# Nanobody mutants against a betaproteobacterial ATPase

The target was an ATPase with chaperone activity from Betaproteobacteria, possibly a single domain of it.

Target sequence: MSHDEDLHRDSQVMVPPSFVALYLRPGSSKPTDTRAHIAQRHELCEDMAQMLSEQAATQRAVLSVTEHDVLLRVGRGLLASINVFSPAEARWVLRRLAELLDWPPLPDEALAEEGGAPPA

Starting nanobody (VHH), numbered sequentially along the chain: QVQLVESGGGSVQAGGSLRLSCAASGNTSRAITMGWFRQGPGKEREGVASIFKVLDSTYYTDSVKGRFTISQDNAKNTIYLQMNSLKPEDTAMYFCAGARLRSKDYLSPEEYAYWGRGTQVTVSS

The predicted pose of the binder on its target:
């Protein structure tokens, strides 16, 4: 059994263009990090979105709140995890979460109002 | 290797309370899930309480539900365990632990990569 299969950062699972874009300089198609590292980051972010999809649906039901309120809560938690996710990664996770749940995504300004970072 | 630092352990009479703290730094500040584990004399290490930090979701072993509360302060990269109504059976070395990736079992020690050195809790009858 080859050890290669345990290190398949560039194998079967394609990193979506939306995630690769987080690692491109403006106007460049050359990533700012290694392919292996970007794939590792994508795996973490996708796994987080998958785990959150289960818990977000539960939180909505338990707290009797809207889909929008759940996404705000999750978004703030992700952005507060500054040592785990970059802001760009946190926003990607949140968008991916909304996709998984088939919920309307948050408007850009919903999370940027205090941060001062305009939507790109 | 280990940058989780527990504090707040000690000796207390049955029925008393203690508050444990665990500060995370360096690589351990990146933990998405954190928890408290304990190991009593002659026993295997067992999960006590854990927290999934993004949603502030908490999980408890049955024997501590209603008595123990896990919480977090993200600004300080610290989790806490408020232990009320302590019993002699709660006597153990308490360890803080952290994991970067989602795990299937939030109370299983095998799911955690980062561990503190532990703090002793002794409850006398």

All structures and binding outcomes described here were computed, not measured.

## 1. S29I + F52Y

In the starting nanobody, S29 in CDR1 rested on target N83, and F52 in CDR2 lay against target M48, M51, L52 and Q55. The double mutant ranked far lower and could not be placed on the target with confidence. The added hydroxyl may have suited that largely nonpolar patch poorly, but neither mutation was tested alone. The starting design remained the parent sequence, the best so far and the basis for the next mutant.

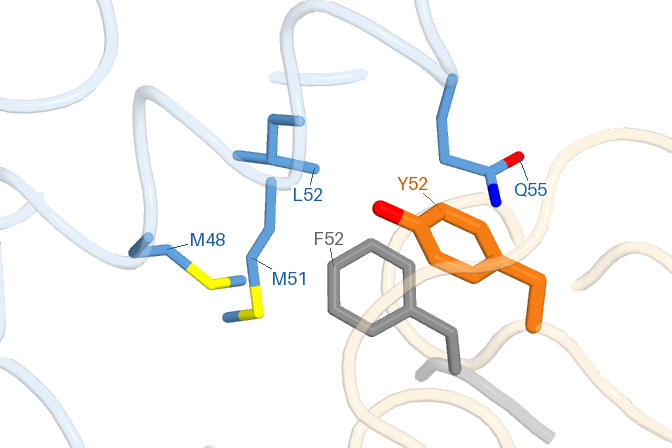
F52Y beside target M48, M51, L52 and Q55, with the old side chain in gray, the new one in orange and target residues in blue. Dashes in these pictures mark polar contacts in a single prediction; some don't hold up in repeat predictions, and the text doesn't count them.

## 2. R30T + R100M

Both binder arginines were peripheral: R30 in CDR1 grazed target N83 and V84, and R100 in CDR3 grazed target L44. Computed binding was essentially unchanged, and neither mutation was kept. M100 settled against target L44, while T30 made no lasting contact. The new nonpolar contact may have been worth little, or been offset by the loss of R30.

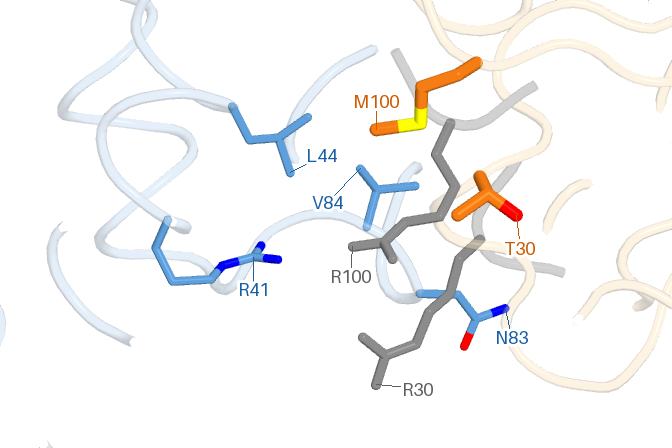
R30T and R100M with target R41, L44, N83 and V84.

## 3. V54L

V54 in CDR2 sat against target M48, G77 and L78. With leucine there, the nanobody was far less likely to bind, by the model, and valine stayed. No reliable bound arrangement emerged. Leucine is larger than valine and branches farther from the backbone, so it probably fitted poorly this close to the target helices.

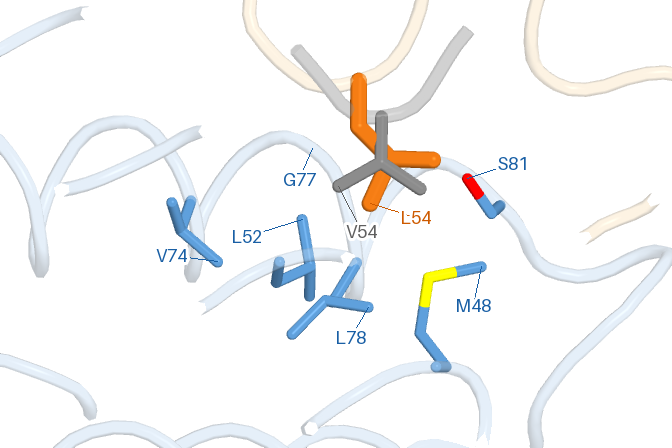
V54L among target M48, L52, V74, G77, L78 and S81.

## 4. I32M + L55D

I32 in CDR1 contacted target M48 and V84, and L55 in CDR2 contacted target L52, Q55, Q59 and V74. Computed binding went down sharply, and the pair was discarded. The model found no convincing placement for the mutant. Burying a charged aspartate against target L52 and V74 was a plausible cause, although a contribution from I32M could not be excluded.

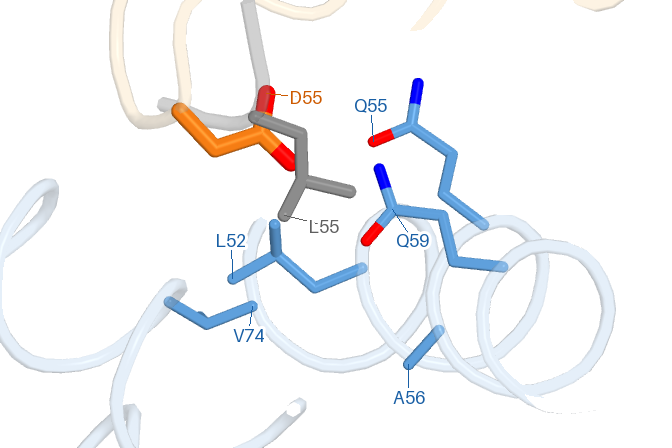
L55D with target L52, Q55, A56, Q59 and V74.

## 5. R102H

R102 in CDR3 formed a salt bridge with target D47. The histidine mutant ranked about level with the parent sequence and was not adopted. H102 gave up the salt bridge and leaned on target M51, which suggested that ring packing could make up for the charge pair.

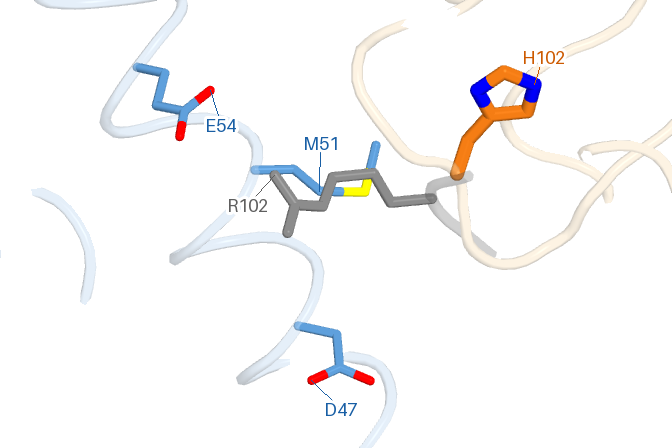
R102H near target D47, M51 and E54.

## 6. A31Y

A31 in CDR1 had no consistent contact with the target. Tyrosine was predicted to make little difference to binding, so alanine stayed. Even this much larger side chain only brushed target N83, probably because the position lay at the rim of the interface.

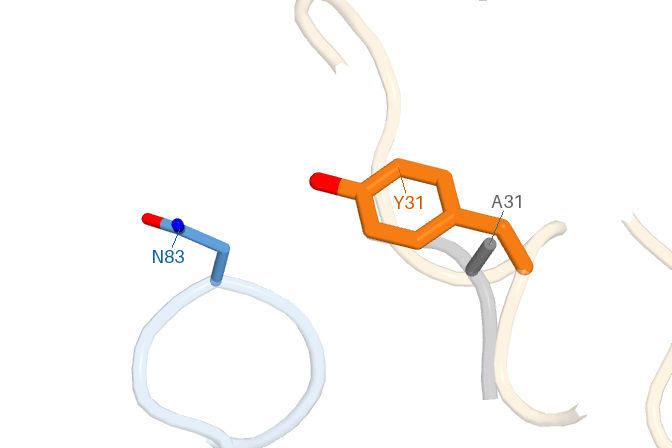
A31Y beside target N83.

## 7. V54I + L101F

Binder V54 nestled against target M48, G77 and L78, while L101 in CDR3 lightly touched target L44 and D47. By the score, the mutant was comparable to the parent sequence, which was retained. I54 kept valine's partners, and F101 rested on target L44. Isoleucine, like valine, branches at the beta carbon, so its contrast with leucine suggested that shape mattered more than volume at position 54.

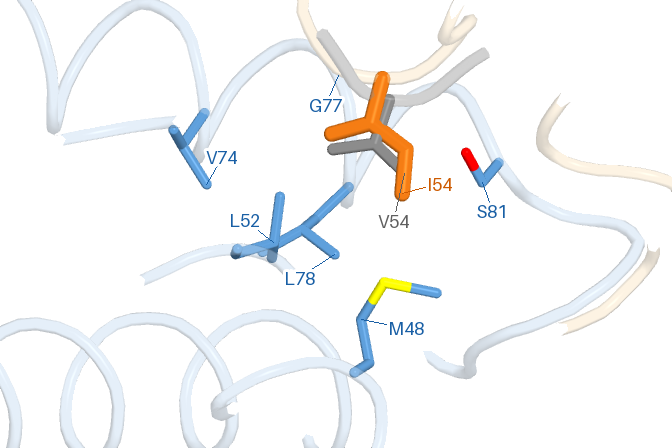
V54I among target M48, L52, V74, G77, L78 and S81.

## 8. V54K

This mutation put lysine where binder V54 met target M48, G77 and L78. The mutant was far inferior by the score and was dropped. It yielded no trustworthy complex, presumably because a long, charged side chain had neither room nor a counter-charge in this nonpolar site.

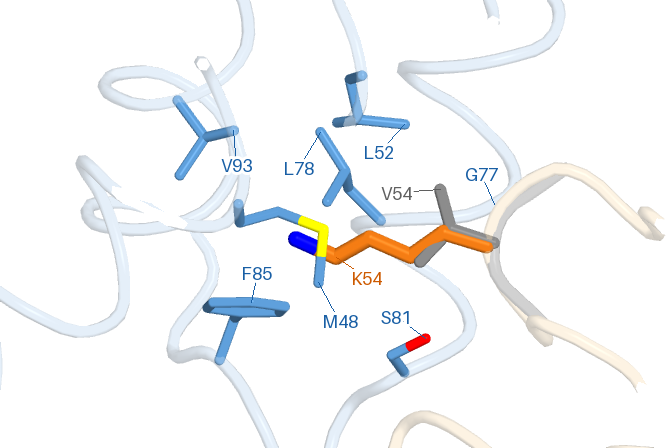
V54K laid onto the pose of the parent sequence, with target M48, L52, G77, L78, S81, F85 and V93.

## 9. R102Y

Tyrosine replaced binder R102, the salt-bridge partner of target D47. Computed binding held roughly steady, and arginine was retained. Y102 lay against target D47 without pairing charges. As with histidine, a flat ring seemed an adequate substitute.

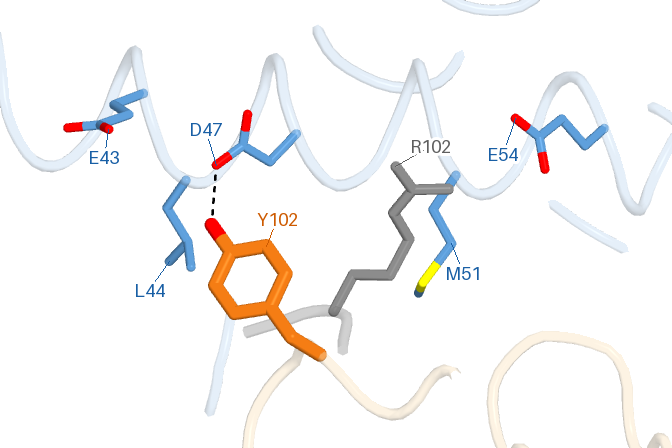
R102Y with target E43, L44, D47, M51 and E54.

## 10. I32W

Binder I32 touched target M48 and V84. The tryptophan mutant ranked higher and became the parent sequence. W32 spread across target L44, D47, M48 and F85, and elsewhere binder R100 gained a salt bridge to target E43. The broad aromatic ring probably covered this mostly nonpolar surface more fully than isoleucine had.

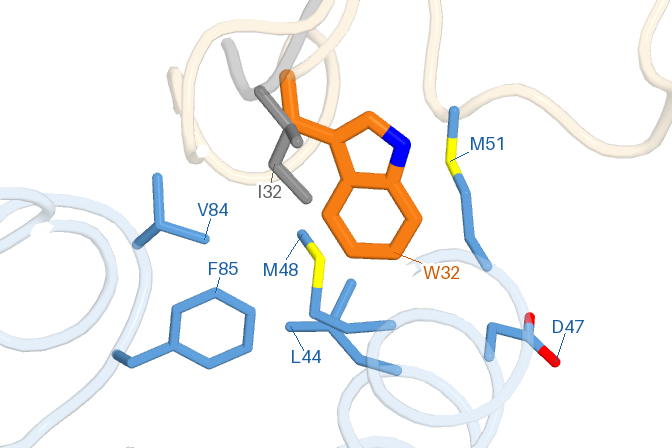
I32W with target L44, D47, M48, M51, V84 and F85.

## 11. L101P + K104R

In CDR3 of the new parent sequence, L101 skimmed target M51, and K104 lay against target E54 in a salt bridge. Together the mutations were predicted to improve binding, and both were carried forward. P101 just reached target D47, while R104 preserved the interactions with E54. Binder L55 gained contact with target R73 and binder R102 with target Q50, although the bridge from binder R100 to target E43 was lost. Proline may have stiffened the loop, or arginine may have paired better with the glutamate; their effects were not separated.

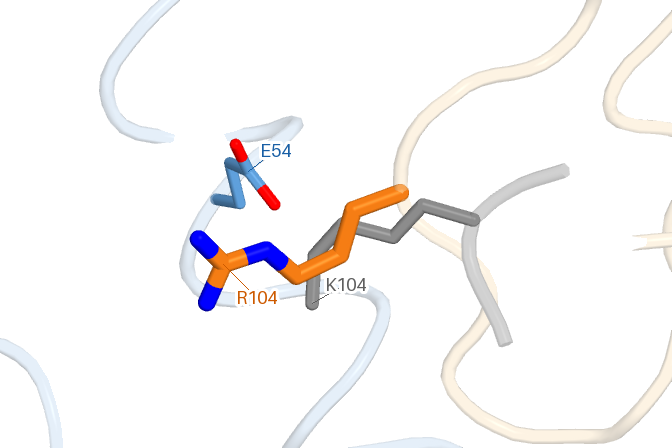
K104R beside target E54.

## 12. S29G

Binder S29 now rested on target L44. Removing its side chain left the ranking about where it was, and serine stayed. G29 made only a glancing contact with target V84, while binder V54 picked up target L52. The serine side chain appeared to contribute little.

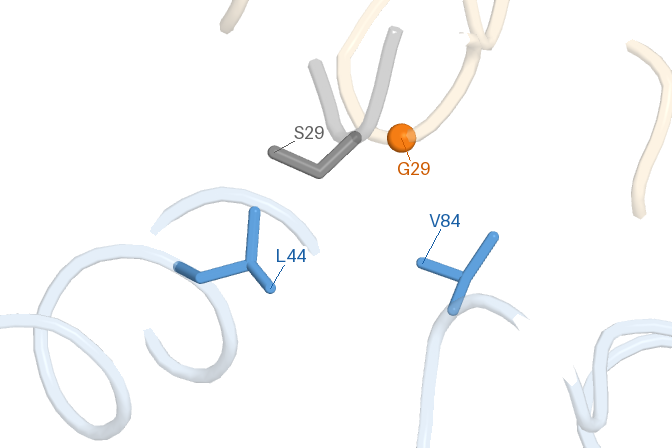
S29G near target L44 and V84.

## 13. F52V

In the parent sequence, binder F52 covered target M51, L52 and Q55. Computed binding went down with valine, and the mutation was rejected. V52 reached only target M51. Binder V54 gained contact with target L52, but binder L55 lost target R73. Valine was probably too small to span the surface that the ring had covered.

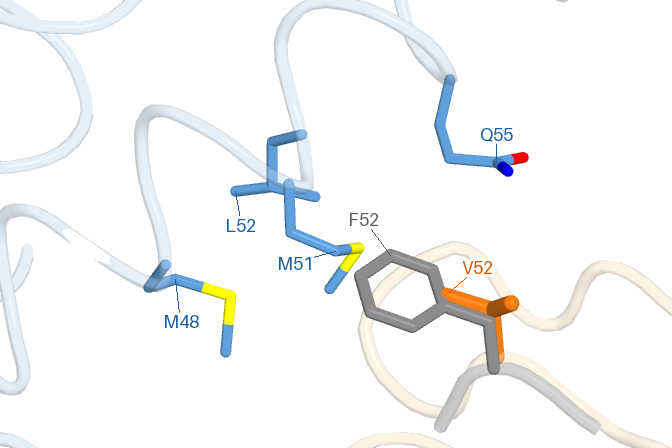
F52V with target M48, M51, L52 and Q55.

## 14. R102Y

This mutation recurred in a background where binder R102 both bridged to target D47 and touched target Q50. The mutant was about as likely to bind as the parent sequence, by the model, and was not kept. Y102 lay against target D47 and hydrogen-bonded to it, which apparently compensated for the lost arginine contacts.

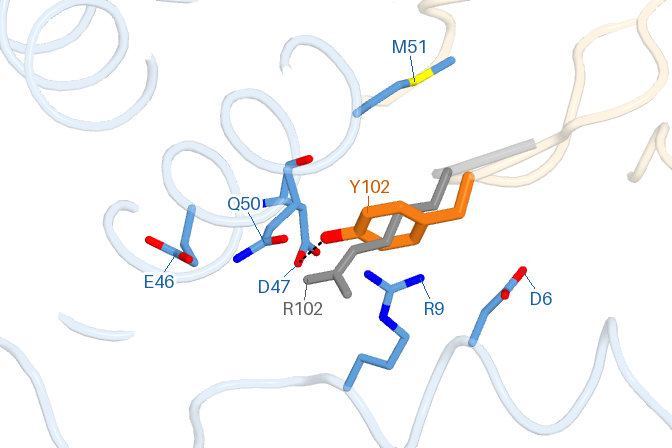
R102Y with target D6, R9, E46, D47, Q50 and M51.

## 15. R102K

Lysine took the place of binder R102, which paired with target D47 and contacted target Q50. The change was predicted to impair binding, so arginine stayed. K102 lost both interactions and only grazed target E43. Positive charge alone seemed insufficient, perhaps because lysine lacks the flat group that arginine, histidine and tyrosine can each lay against the helix.

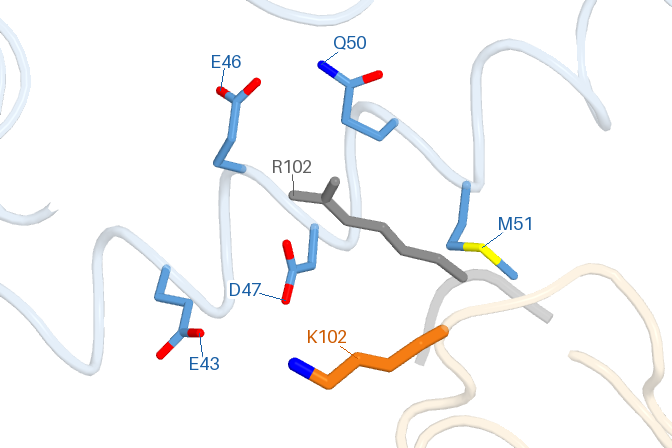
R102K with target E43, E46, D47, Q50 and M51.

## 16. W32F

Binder W32 by now lay across target L44, D47, M48 and M51. The phenylalanine mutant was superior by the score and became the parent sequence. F32 touched the same residues, so the contacts did not explain the gain. The smaller ring may simply have fitted more comfortably.

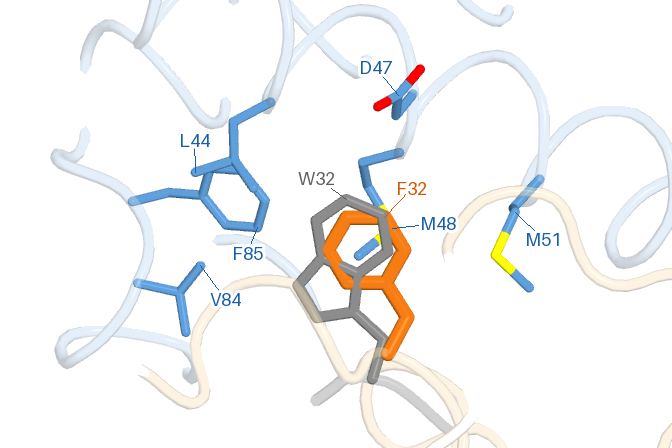
W32F with target L44, D47, M48, M51, V84 and F85.

## 17. S57N + R102K

S57 in CDR2 hydrogen-bonded to target Q59, and binder R102 ran along target D47, Q50 and M51, forming a salt bridge with D47. The mutant ranked lower than the parent sequence and was set aside. N57 hydrogen-bonded to both target Q55 and Q59, while K102 kept the salt bridge but lost the packing. Binder V54 also gained target L52, and binder F52 lost target M48. Given mutant 15, lysine was the likelier cause, although S57N was never tested alone.

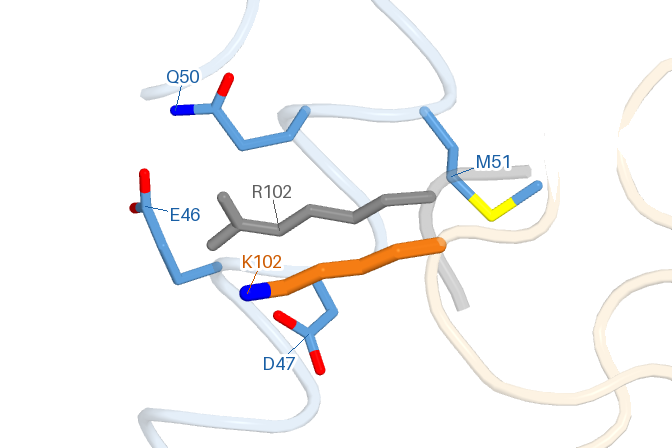
R102K near target E46, D47, Q50 and M51.

## Final design and what the predictions favored

The best design was mutant 16, which carried I32F + L101P + K104R relative to the start. It ranked far higher than the starting nanobody, and its interface was predicted with moderate confidence.

Final sequence: QVQLVESGGGSVQAGGSLRLSCAASGNTSRAFTMGWFRQGPGKEREGVASIFKVLDSTYYTDSVKGRFTISQDNAKNTIYLQMNSLKPEDTAMYFCAGARPRSRDYLSPEEYAYWGRGTQVTVSS

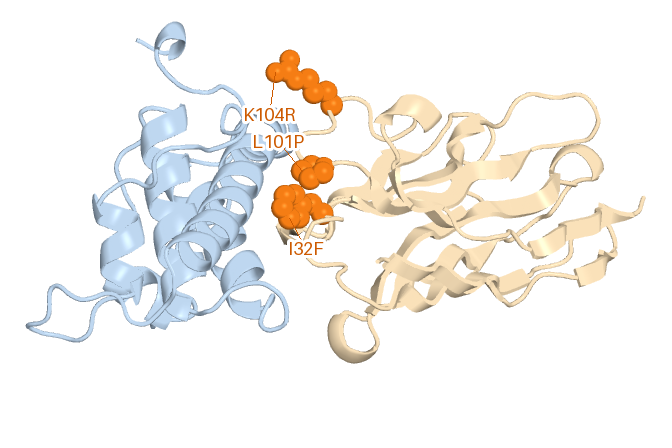
The final complex, with the target in pale blue, the binder in pale orange and the side chains of I32F, L101P and K104R as orange spheres.

The predictions favored a nonpolar core over target L44, M48, M51 and L52, extending to V74, G77 and L78. On the binder, this meant an aromatic ring at 32, preferably phenylalanine, another phenylalanine at 52, and beta-branched valine or isoleucine at 54. Binder L55 completed the patch and made a backbone hydrogen bond with target R73.

Polar contacts surrounded this core. Binder R30 and R102 paired with target D47, and binder R104 with target E54. Binder Y59 and Y106 hydrogen-bonded to target Q55, and binder S57 to target Q59. Position 102 did about equally well with arginine, histidine or tyrosine, while P101 and R104 were supported only as a pair. Positions 29 to 31 tolerated several substitutions without benefit.

The predictions argued against leucine or lysine at binder position 54, valine at 52 and lysine at 102. S29I + F52Y and I32M + L55D were also strongly disfavored, possibly because each brought a polar group into the nonpolar core.